Q: How does a nanobody hold on to a site where greasy side chains lie among charged groups and exposed backbone? The target is a phosphoribosyltransferase domain-containing protein from Candidatus Chisholmbacteria.

Target sequence: MALQVAKVAQVAGIAKEKMVVVAIPRGGVVVGRVVADKLGLPLGLVVTKKVGAQGQEELAVGAMGPDGRVVLDEALVGRLGLSKMDLAPQIKNAKLKMQSYKLKFKVKEYSMADKSVVLVDDGVATGATMEAAIDWLRHKCKVQSAKCKIIVAVPVCASEAYGQLAGLADEMVCLEVPEDFGAVGQFYEHFPQVTDEEVVGILQS

Starting nanobody: QVQLVESGGGLVQAEGSLRLSCLVSGDPLFVLAKGWYRQAPGKQREFVARIRATGKTEYADSVRGRFTISKDNSKKTLYLQMGSLQPEDTAVYYCRLTFLAEYWGQGTQVTVSS

Co-folded model of the target and the binder:
């Protein structure tokens, strides 16, 4: 994956010294550490939180980015007959969890002026957290009057999510786009749970 | 540390068979697939076969129908059953784990005589 990211950046005319690897915790940090080391790039973090449906917290109808902005799956929200008022408790809960994670991981702010981001996770199922991360990066660059390039790089991506993300990112790097996608973990022989302590340790290495 | 150790290579007559084994020790991170590669003298290393965590297999055209990849996760072992061997199959065979780190074995020599 690192070699493919380097090739895509070269074709796009992105200077290596203007690149940063940004990982979505927790599993994405393991992947991001390896990519950053192989490319000689700095590693950063983007904390996102899924927004679940009331009564079914595992069904993500959107995700929150680091600035508290929420990106909703409007089609799913519409099919469920939900309004923003219906989601308010879930959004509040996601915001509290977001603040807790920011403190725990001591997330640093990055200047996006003339930076290109390699946005990394361990896989993409629905794309909710990845979309929220992209939205946050785009907004941050716009506020800074900067033009940013976003390369999404993941080992495995669901076919539908790949199509959606390809419209949002500047470049896509994906090793596998399987047709039958249940969960990210099904594509790994060994897929250990990553602890918060492991995330902190990886970021300090 | 993660180590991959190949075995089962050797000298075999054309049309013969061999079974290669790769023992995985340690705890590799985020493994998507296991595979076999080979390198003949003076040539670049080339793909032979791959098995994914889902059990899906993929073969190079040159070995399709003659070679079978399999795994035994309880024994932490990857296999390559090689049938109908030809002199062109003579190479050092390497096992590999993907995705994150480049986990490679030391290789095992397969020599097919006419």
């Amino acid at each position: 994956m690192a070699l493919q990211v380097a090739k895509v950046a070269q074709v796009a005319g992105i200077a290596k010294e203007k690149m940063v690897v940004v990982a979505i915790p927790r599993g994405g940090v393991v992947v991001g550490r390896v990519v950053a080391d192989k490319l000689g790039l700095p590693l950063g973090l983007v904390v996102t939180k899924k927004v679940g449906a009331q009564g079914q917290e595992e069904l993500a109808v959107g995700a929150m980015g680091p600035d508290g902005r929420v990106v909703l799956d409007e089609a799913l929200v519409g099919r469920l007959g939900l309004s923003k008022m219906d989601l308010a408790p879930q959004i509040k809960n996601a915001k509290l969890k977001m603040q807790s994670y920011k403190l725990k991981f001591k997330v640093k702010e990055y200047s996006m002026a003339d930076k290109s981001v390699v946005l990394v996770d361990d896989g993409v199922a629905t794309g909710a957290t990845m979309e929220a991360a992209i939205d946050w990066l785009r907004h941050k660059c716009k506020v800074q009057s900067a033009k940013c390039k976003i390369i999404v790089a993941v080992p495995v991506c669901a076919s539908e999510a790949y199509g959606q993300l390809a419209g949002l990112a500047d470049e896509m790097v994906c090793l596998e786009v399987p047709e039958d996608f249940g969960a990210v973990g099904q594509f790994y022989e060994h897929f250990p749970q990553v602890t918060d302590e492991e995330v902190v340790g990886i970021l300090q290495s | 540390q993660v180590q991959l150790v190949e075995s089962g290579g050797g000298l075999v007559q054309a049309e013969g068979s061999l079974r290669l084994s790769c023992l995985v020790s340690g705890d590799p991170l985020f493994v998507l697939a296991k595979g076999w590669y080979r390198q003949a003298p003076g040539k670049q290393r080339e793909f032979v076969a791959r098995i994914r965590a889902t059990g899906k297999t993929e073969y190079a055209d040159s070995v399709r129908g003659r070679f079978t990849i399999s795994k035994d996760n309880s024994k932490k072992t990857l296999y390559l059953q090689m049938g109908s061997l030809q002199p062109e199959d003579t190479a050092v065979y390497y096992c590999r784990l993907t995705f994150l780190a480049e986990y490679w074995g030391q290789g095992t020599q397969v020599t097919v005589s006419s």

A: It has to cover nonpolar surface without stranding polar groups. The structures and affinities here are all predictions, with no experiment behind them. Numbering is sequential along each chain, not by an antibody scheme, and each mutant is compared with the parent sequence, the best design so far.

Q: What do Leu32→Phe and Ala33→Gln do in the binder's CDR1?

A: Predicted affinity is lower. Neither the starting design nor this mutant settles into a reliable pose, so contacts cannot say why.

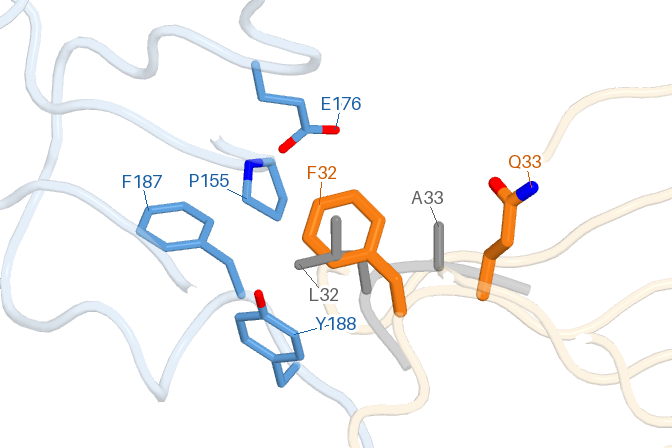
Leu32→Phe and Ala33→Gln near target Pro155, Phe187 and Tyr188, with old side chains gray, new ones orange and target residues blue. Dashes in these pictures mark polar contacts in a single prediction; some don't hold up in repeat predictions, and the text doesn't count them.

Q: And Ala53→Gly with Thr54→Gly, in CDR2?

A: Predicted affinity rises, making this the parent sequence. A credible pose emerges, with Gly53 brushing the target loop from Gln186 to Glu189 and Gly54 grazing Gln186. Losing the side chains may let CDR2 lie closer.

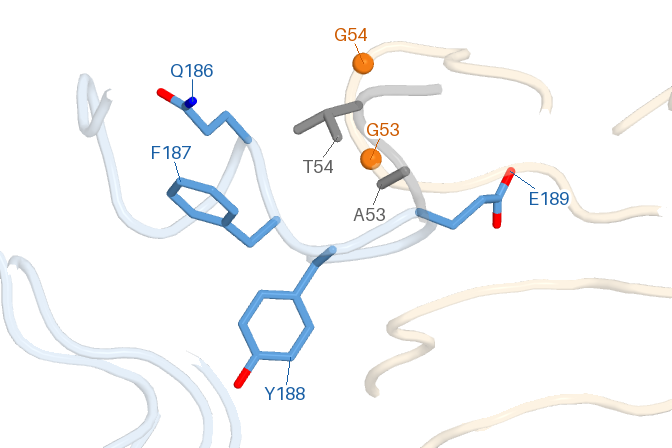
Ala53→Gly and Thr54→Gly beside target Gln186 to Glu189.

Q: What about Lys34→Arg in CDR1 and Ile51→Arg in CDR2?

A: Predicted affinity is higher, and both carry forward. Arg34 keeps the lysine's salt bridge to target Glu189, and Arg51 adds its own where isoleucine hardly reached. The added charge pairing is a plausible cause, though the mutations are not separated.

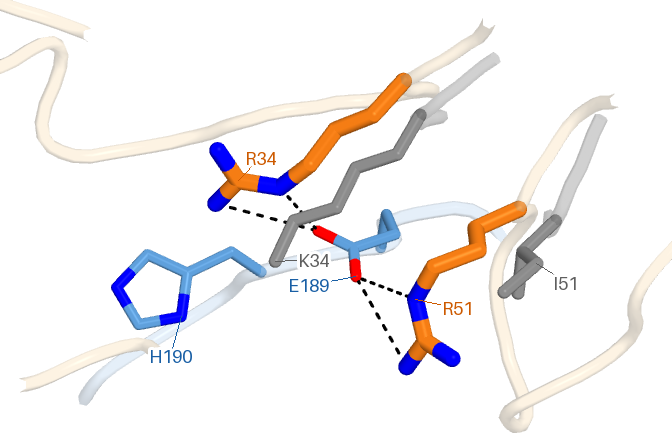
Lys34→Arg and Ile51→Arg with target Glu189 and His190.

Q: Suppose Ala33→Ser comes with Phe99→Tyr, in CDR3?

A: The mutant has lower predicted affinity. Ser33, like alanine, only skims target Glu189. Phe99 lies against target Val30, Val31, Val34 and Tyr188, but tyrosine keeps only Val34, suggesting that a hydroxyl fits this nonpolar patch poorly.

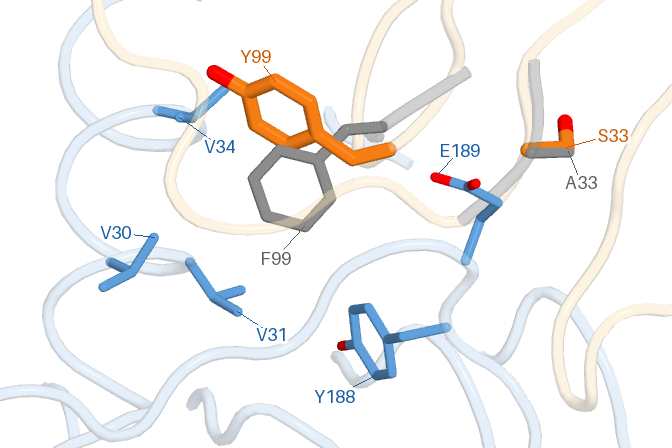
Phe99→Tyr and Ala33→Ser with target Val30, Val31, Val34, Tyr188 and Glu189.

Q: How do Leu29→Phe in CDR1 and Gly53→Lys fare?

A: Predicted affinity falls. Phe29 retains target Val30 and Glu198 but trades Pro192 for Ile202, while Lys53 presses against target Gln186 and Phe187. Binder Asp27 also ends up near target Glu198, and repulsion between them may contribute.

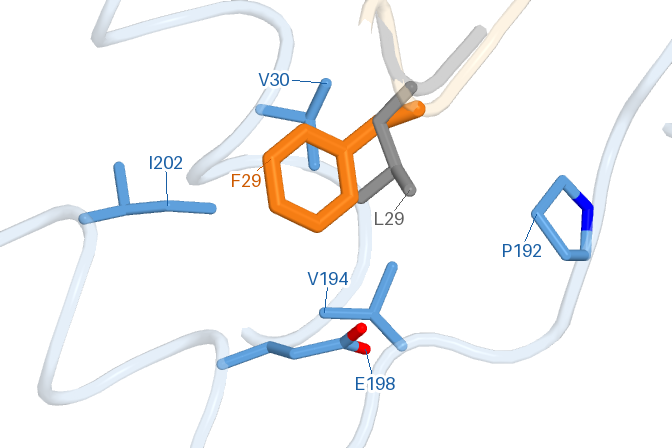
Leu29→Phe among target Val30, Pro192, Glu198 and Ile202.

Q: What follows from the binder's Val31→Phe and Leu100→Phe?

A: Predicted affinity is far lower, and no dependable pose remains. In the parent sequence, binder Val31 makes backbone hydrogen bonds with target Glu189 and His190, and Leu100 nestles among target Met1, Val31, Val34 and Pro155. Either ring could be too bulky.

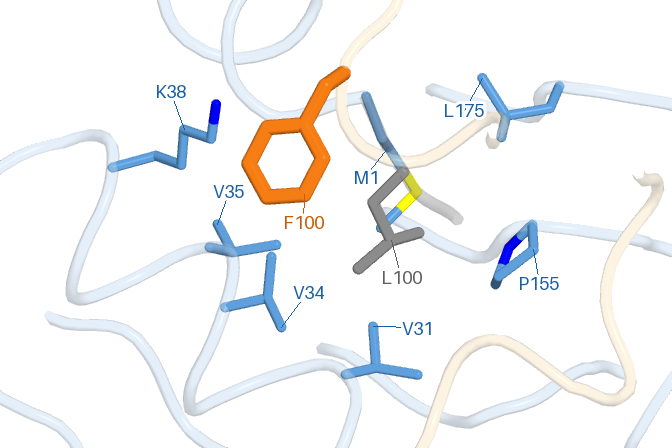
Leu100→Phe, overlaid on the earlier pose, near target Met1, Val31, Val34 and Pro155.

Q: And Phe99→Leu with Tyr103→Gly, in CDR3?

A: These bring a large drop in predicted affinity. Leu99 reaches only target Val31, and binder Leu100 loses target Met1 and Val31. Leucine may underfill the ring's space. Position 103 has no steady target contact either way, though glycine could loosen the loop.

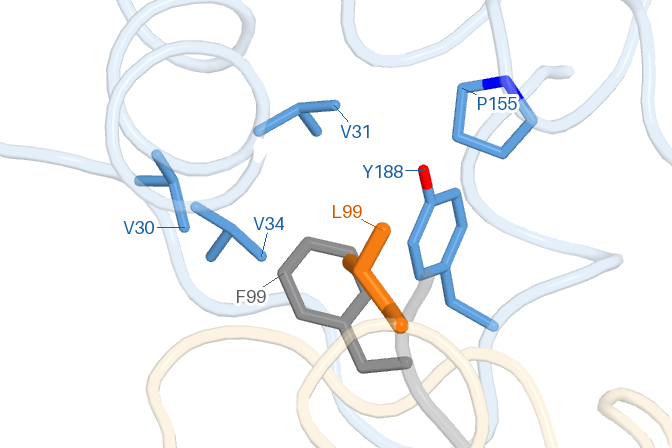
Phe99→Leu facing target Val30, Val31, Val34 and Tyr188.

Q: What happens with Gly53→Leu and Leu100→Glu?

A: Predicted affinity is much lower, with no trustworthy pose. Glutamate would put a charge into Leu100's nonpolar surroundings, and leucine at 53 may crowd the target loop.

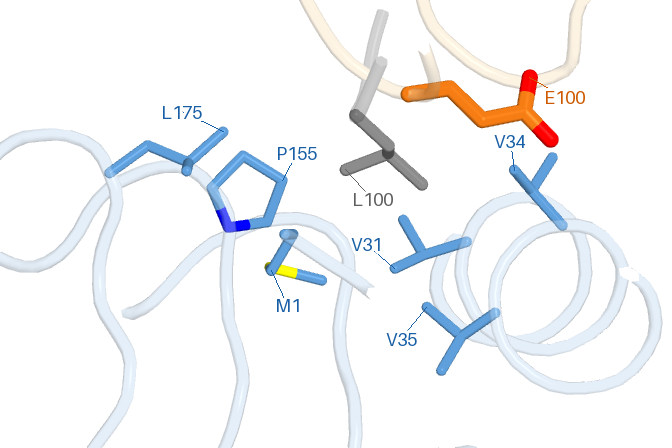
Leu100→Glu, overlaid on the earlier pose, near target Met1, Val31, Val34 and Pro155.

Q: What of Val31→Pro and Ala33→Leu in the binder?

A: Predicted affinity drops steeply, and the pose becomes uncertain. Proline lacks an amide hydrogen, so it could disrupt the backbone pairing with target Glu189 and His190. Leucine also adds bulk where alanine just meets Glu189.

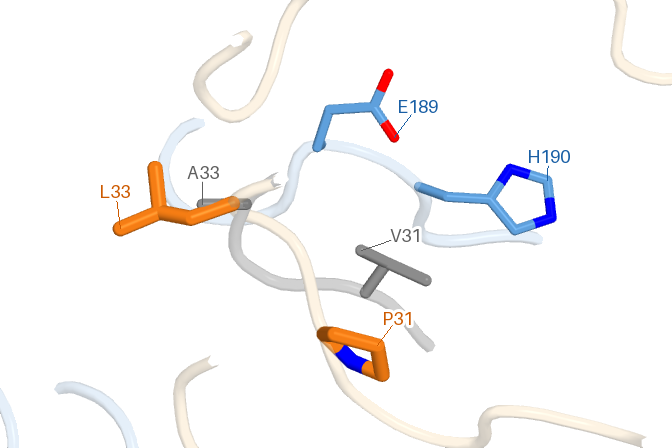
Val31→Pro and Ala33→Leu, overlaid on the earlier pose, beside target Glu189 and His190.

Q: How about Leu32→Phe with Ala101→Gly, in CDR3?

A: Predicted affinity is far higher, and this becomes the parent sequence. Phe32 keeps leucine's packing on target Pro155 and Tyr188 and its backbone bond to Glu189, while also reaching Leu175. Gly101 grazes target Lys38, where alanine had no steady contact, and binder Leu100 gains a backbone hydrogen bond to that lysine. Fuller packing and a more pliable loop may both help. Leu32→Phe also appeared in the first mutant, so its companions evidently matter.

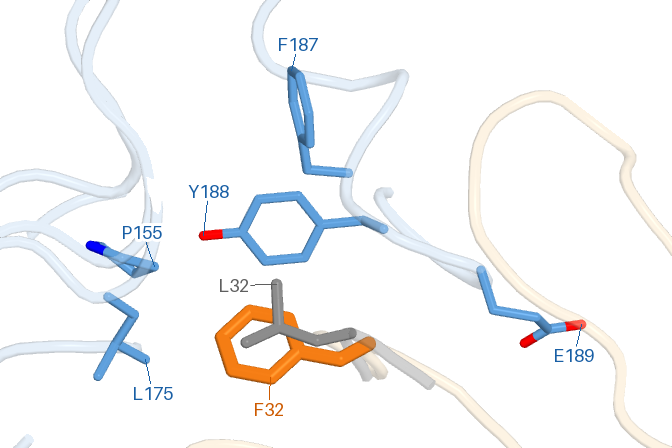
Leu32→Phe with target Pro155, Leu175, Tyr188 and Glu189.

Q: What do the binder's Val31→Tyr and Phe99→Pro give?

A: Much lower predicted affinity, without a convincing pose. Proline removes the ring that covers the target's valines, and tyrosine may disturb the backbone pairing at target Glu189 and His190.

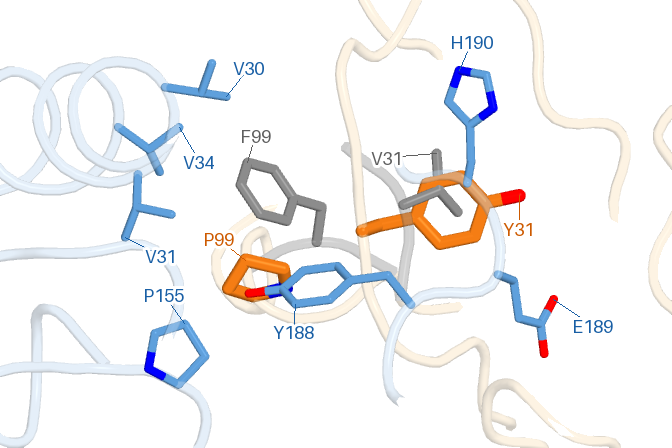
Phe99→Pro and Val31→Tyr with target Val30, Val31, Val34, Glu189 and His190.

Q: And Phe32→Leu together with Gly53→Ala?

A: Predicted affinity falls sharply. Leu32 keeps target Tyr188 and the Glu189 backbone bond but loses Leu175 and Pro155, the latter now touched by binder Leu100. Ala53 rests on target Phe187, and binder Gly54 loses its backbone hydrogen bond to target Gln186. Even a methyl may displace CDR2, though the lost ring could matter as much.

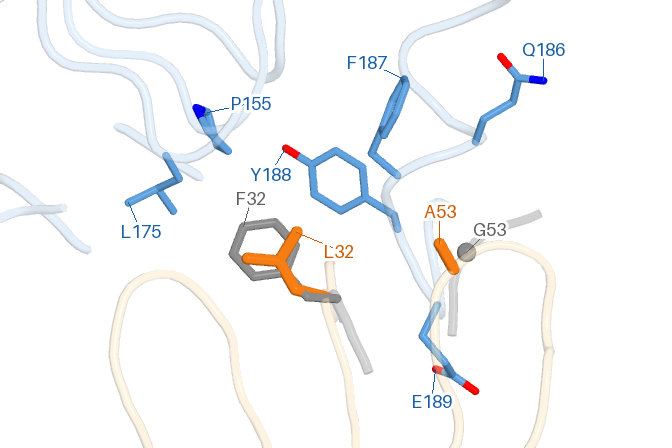
Phe32→Leu and Gly53→Ala with target Pro155, Leu175, Gln186 and Phe187.

Q: Where do Phe30→Trp in CDR1 and Gly101→Asp lead?

A: To far lower predicted affinity. Trp30 keeps phenylalanine's contacts with target Gly27, Val30, Tyr188, Phe191, Pro192 and Val194, adding Asp122 and a hydrogen bond to the Pro192 backbone. Asp101 forms a salt bridge with target Lys38. However, binder Phe32 loses target Leu175, Phe99 loses target Val31, and Leu100 loses its bond to Lys38. The new contacts seem to cost the surrounding fit.

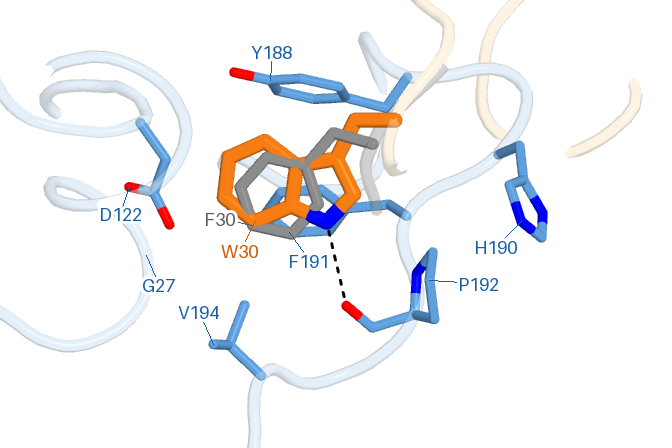
Phe30→Trp among target Gly27, Asp122, Tyr188, Phe191, Pro192 and Val194.

Q: What about Arg51→Trp and Leu100→Pro?

A: Predicted affinity is much lower. Trp51 touches target Glu189 but cannot pair with its charge, and Pro100 gives up target Met1 and the Lys38 bond. Binder Phe99 loses target Val30 and Val34, and Phe32 shifts from target Leu175 to Glu176 and Phe187. A new salt bridge from binder Arg52 to Glu176 apparently cannot compensate.

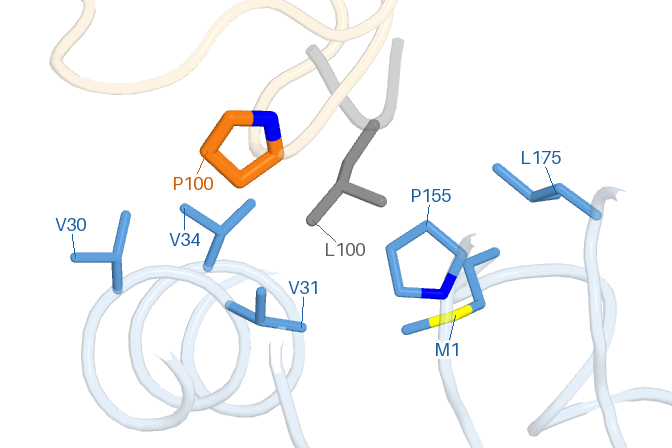
Leu100→Pro near target Met1, Val31 and Val34.

Q: How does the binder take Leu29→Tyr and Phe30→Leu?

A: Predicted affinity declines greatly, and no reliable pose is left. Leucine probably underfills Phe30's pocket, while tyrosine may be too large where Leu29 meets target Val30 and Glu198.

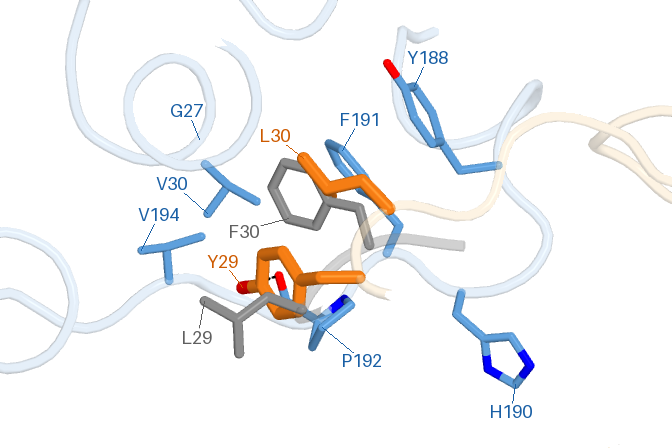
Phe30→Leu and Leu29→Tyr with target Val30, Tyr188, Phe191 and Pro192.

Q: And Phe32→Tyr with Gly54→Glu?

A: Predicted affinity is lower. Tyr32 hydrogen bonds to target Glu176 and packs against Phe187 and Tyr188, leaving Pro155 and Leu175. Glu54 touches target Gln186 without glycine's backbone bond. Binder Arg52 pairs with Glu176, while Arg51 loses its packing on target Glu189. The polar gains appear not to repay these losses.

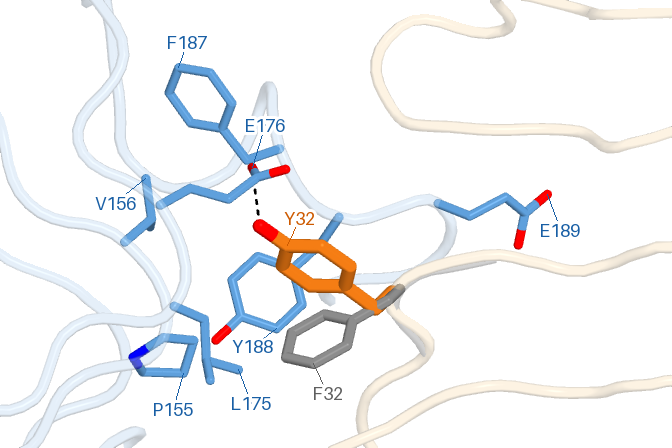
Phe32→Tyr with target Pro155, Leu175, Glu176 and Phe187.

Q: Which design comes out best overall?

A: The one carrying Leu32→Phe, Lys34→Arg, Ile51→Arg, Ala53→Gly, Thr54→Gly and Ala101→Gly. Its predicted affinity is far higher than the starting design's, and its modelled interface is confident.

Final sequence: QVQLVESGGGLVQAEGSLRLSCLVSGDPLFVFARGWYRQAPGKQREFVARRRGGGKTEYADSVRGRFTISKDNSKKTLYLQMGSLQPEDTAVYYCRLTFLGEYWGQGTQVTVSS

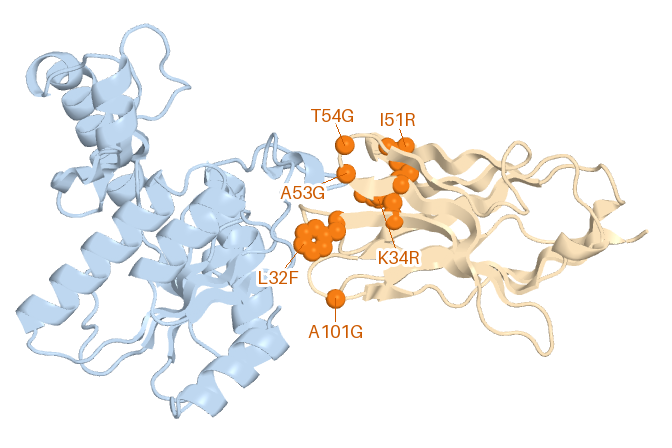
The final complex, with the target pale blue, the binder pale orange and side chains that differ from the start as orange spheres.

Q: What does this target want from a binder?

A: The predictions favor closely fitted nonpolar side chains: Phe30 in the pocket by target Tyr188 and Phe191, Phe32 against target Pro155 and Leu175, Phe99 and Leu100 over the target's helical valines, and Leu29 by target Val30. Target Glu189 is best met by positive charge, from binder Arg34, Arg51 and framework Lys71, and by backbone pairing with binder Val31 and Phe32. Glycines at binder 53, 54 and 101 seem to allow backbone bonds to target Gln186 and Lys38.

They disfavor resizing or adding hydroxyls to those phenylalanines, putting bulk or proline at binder 31 and 100, adding charge at 100, and restoring side chains at the glycines. Because the mutations come in pairs, each preference is an inference.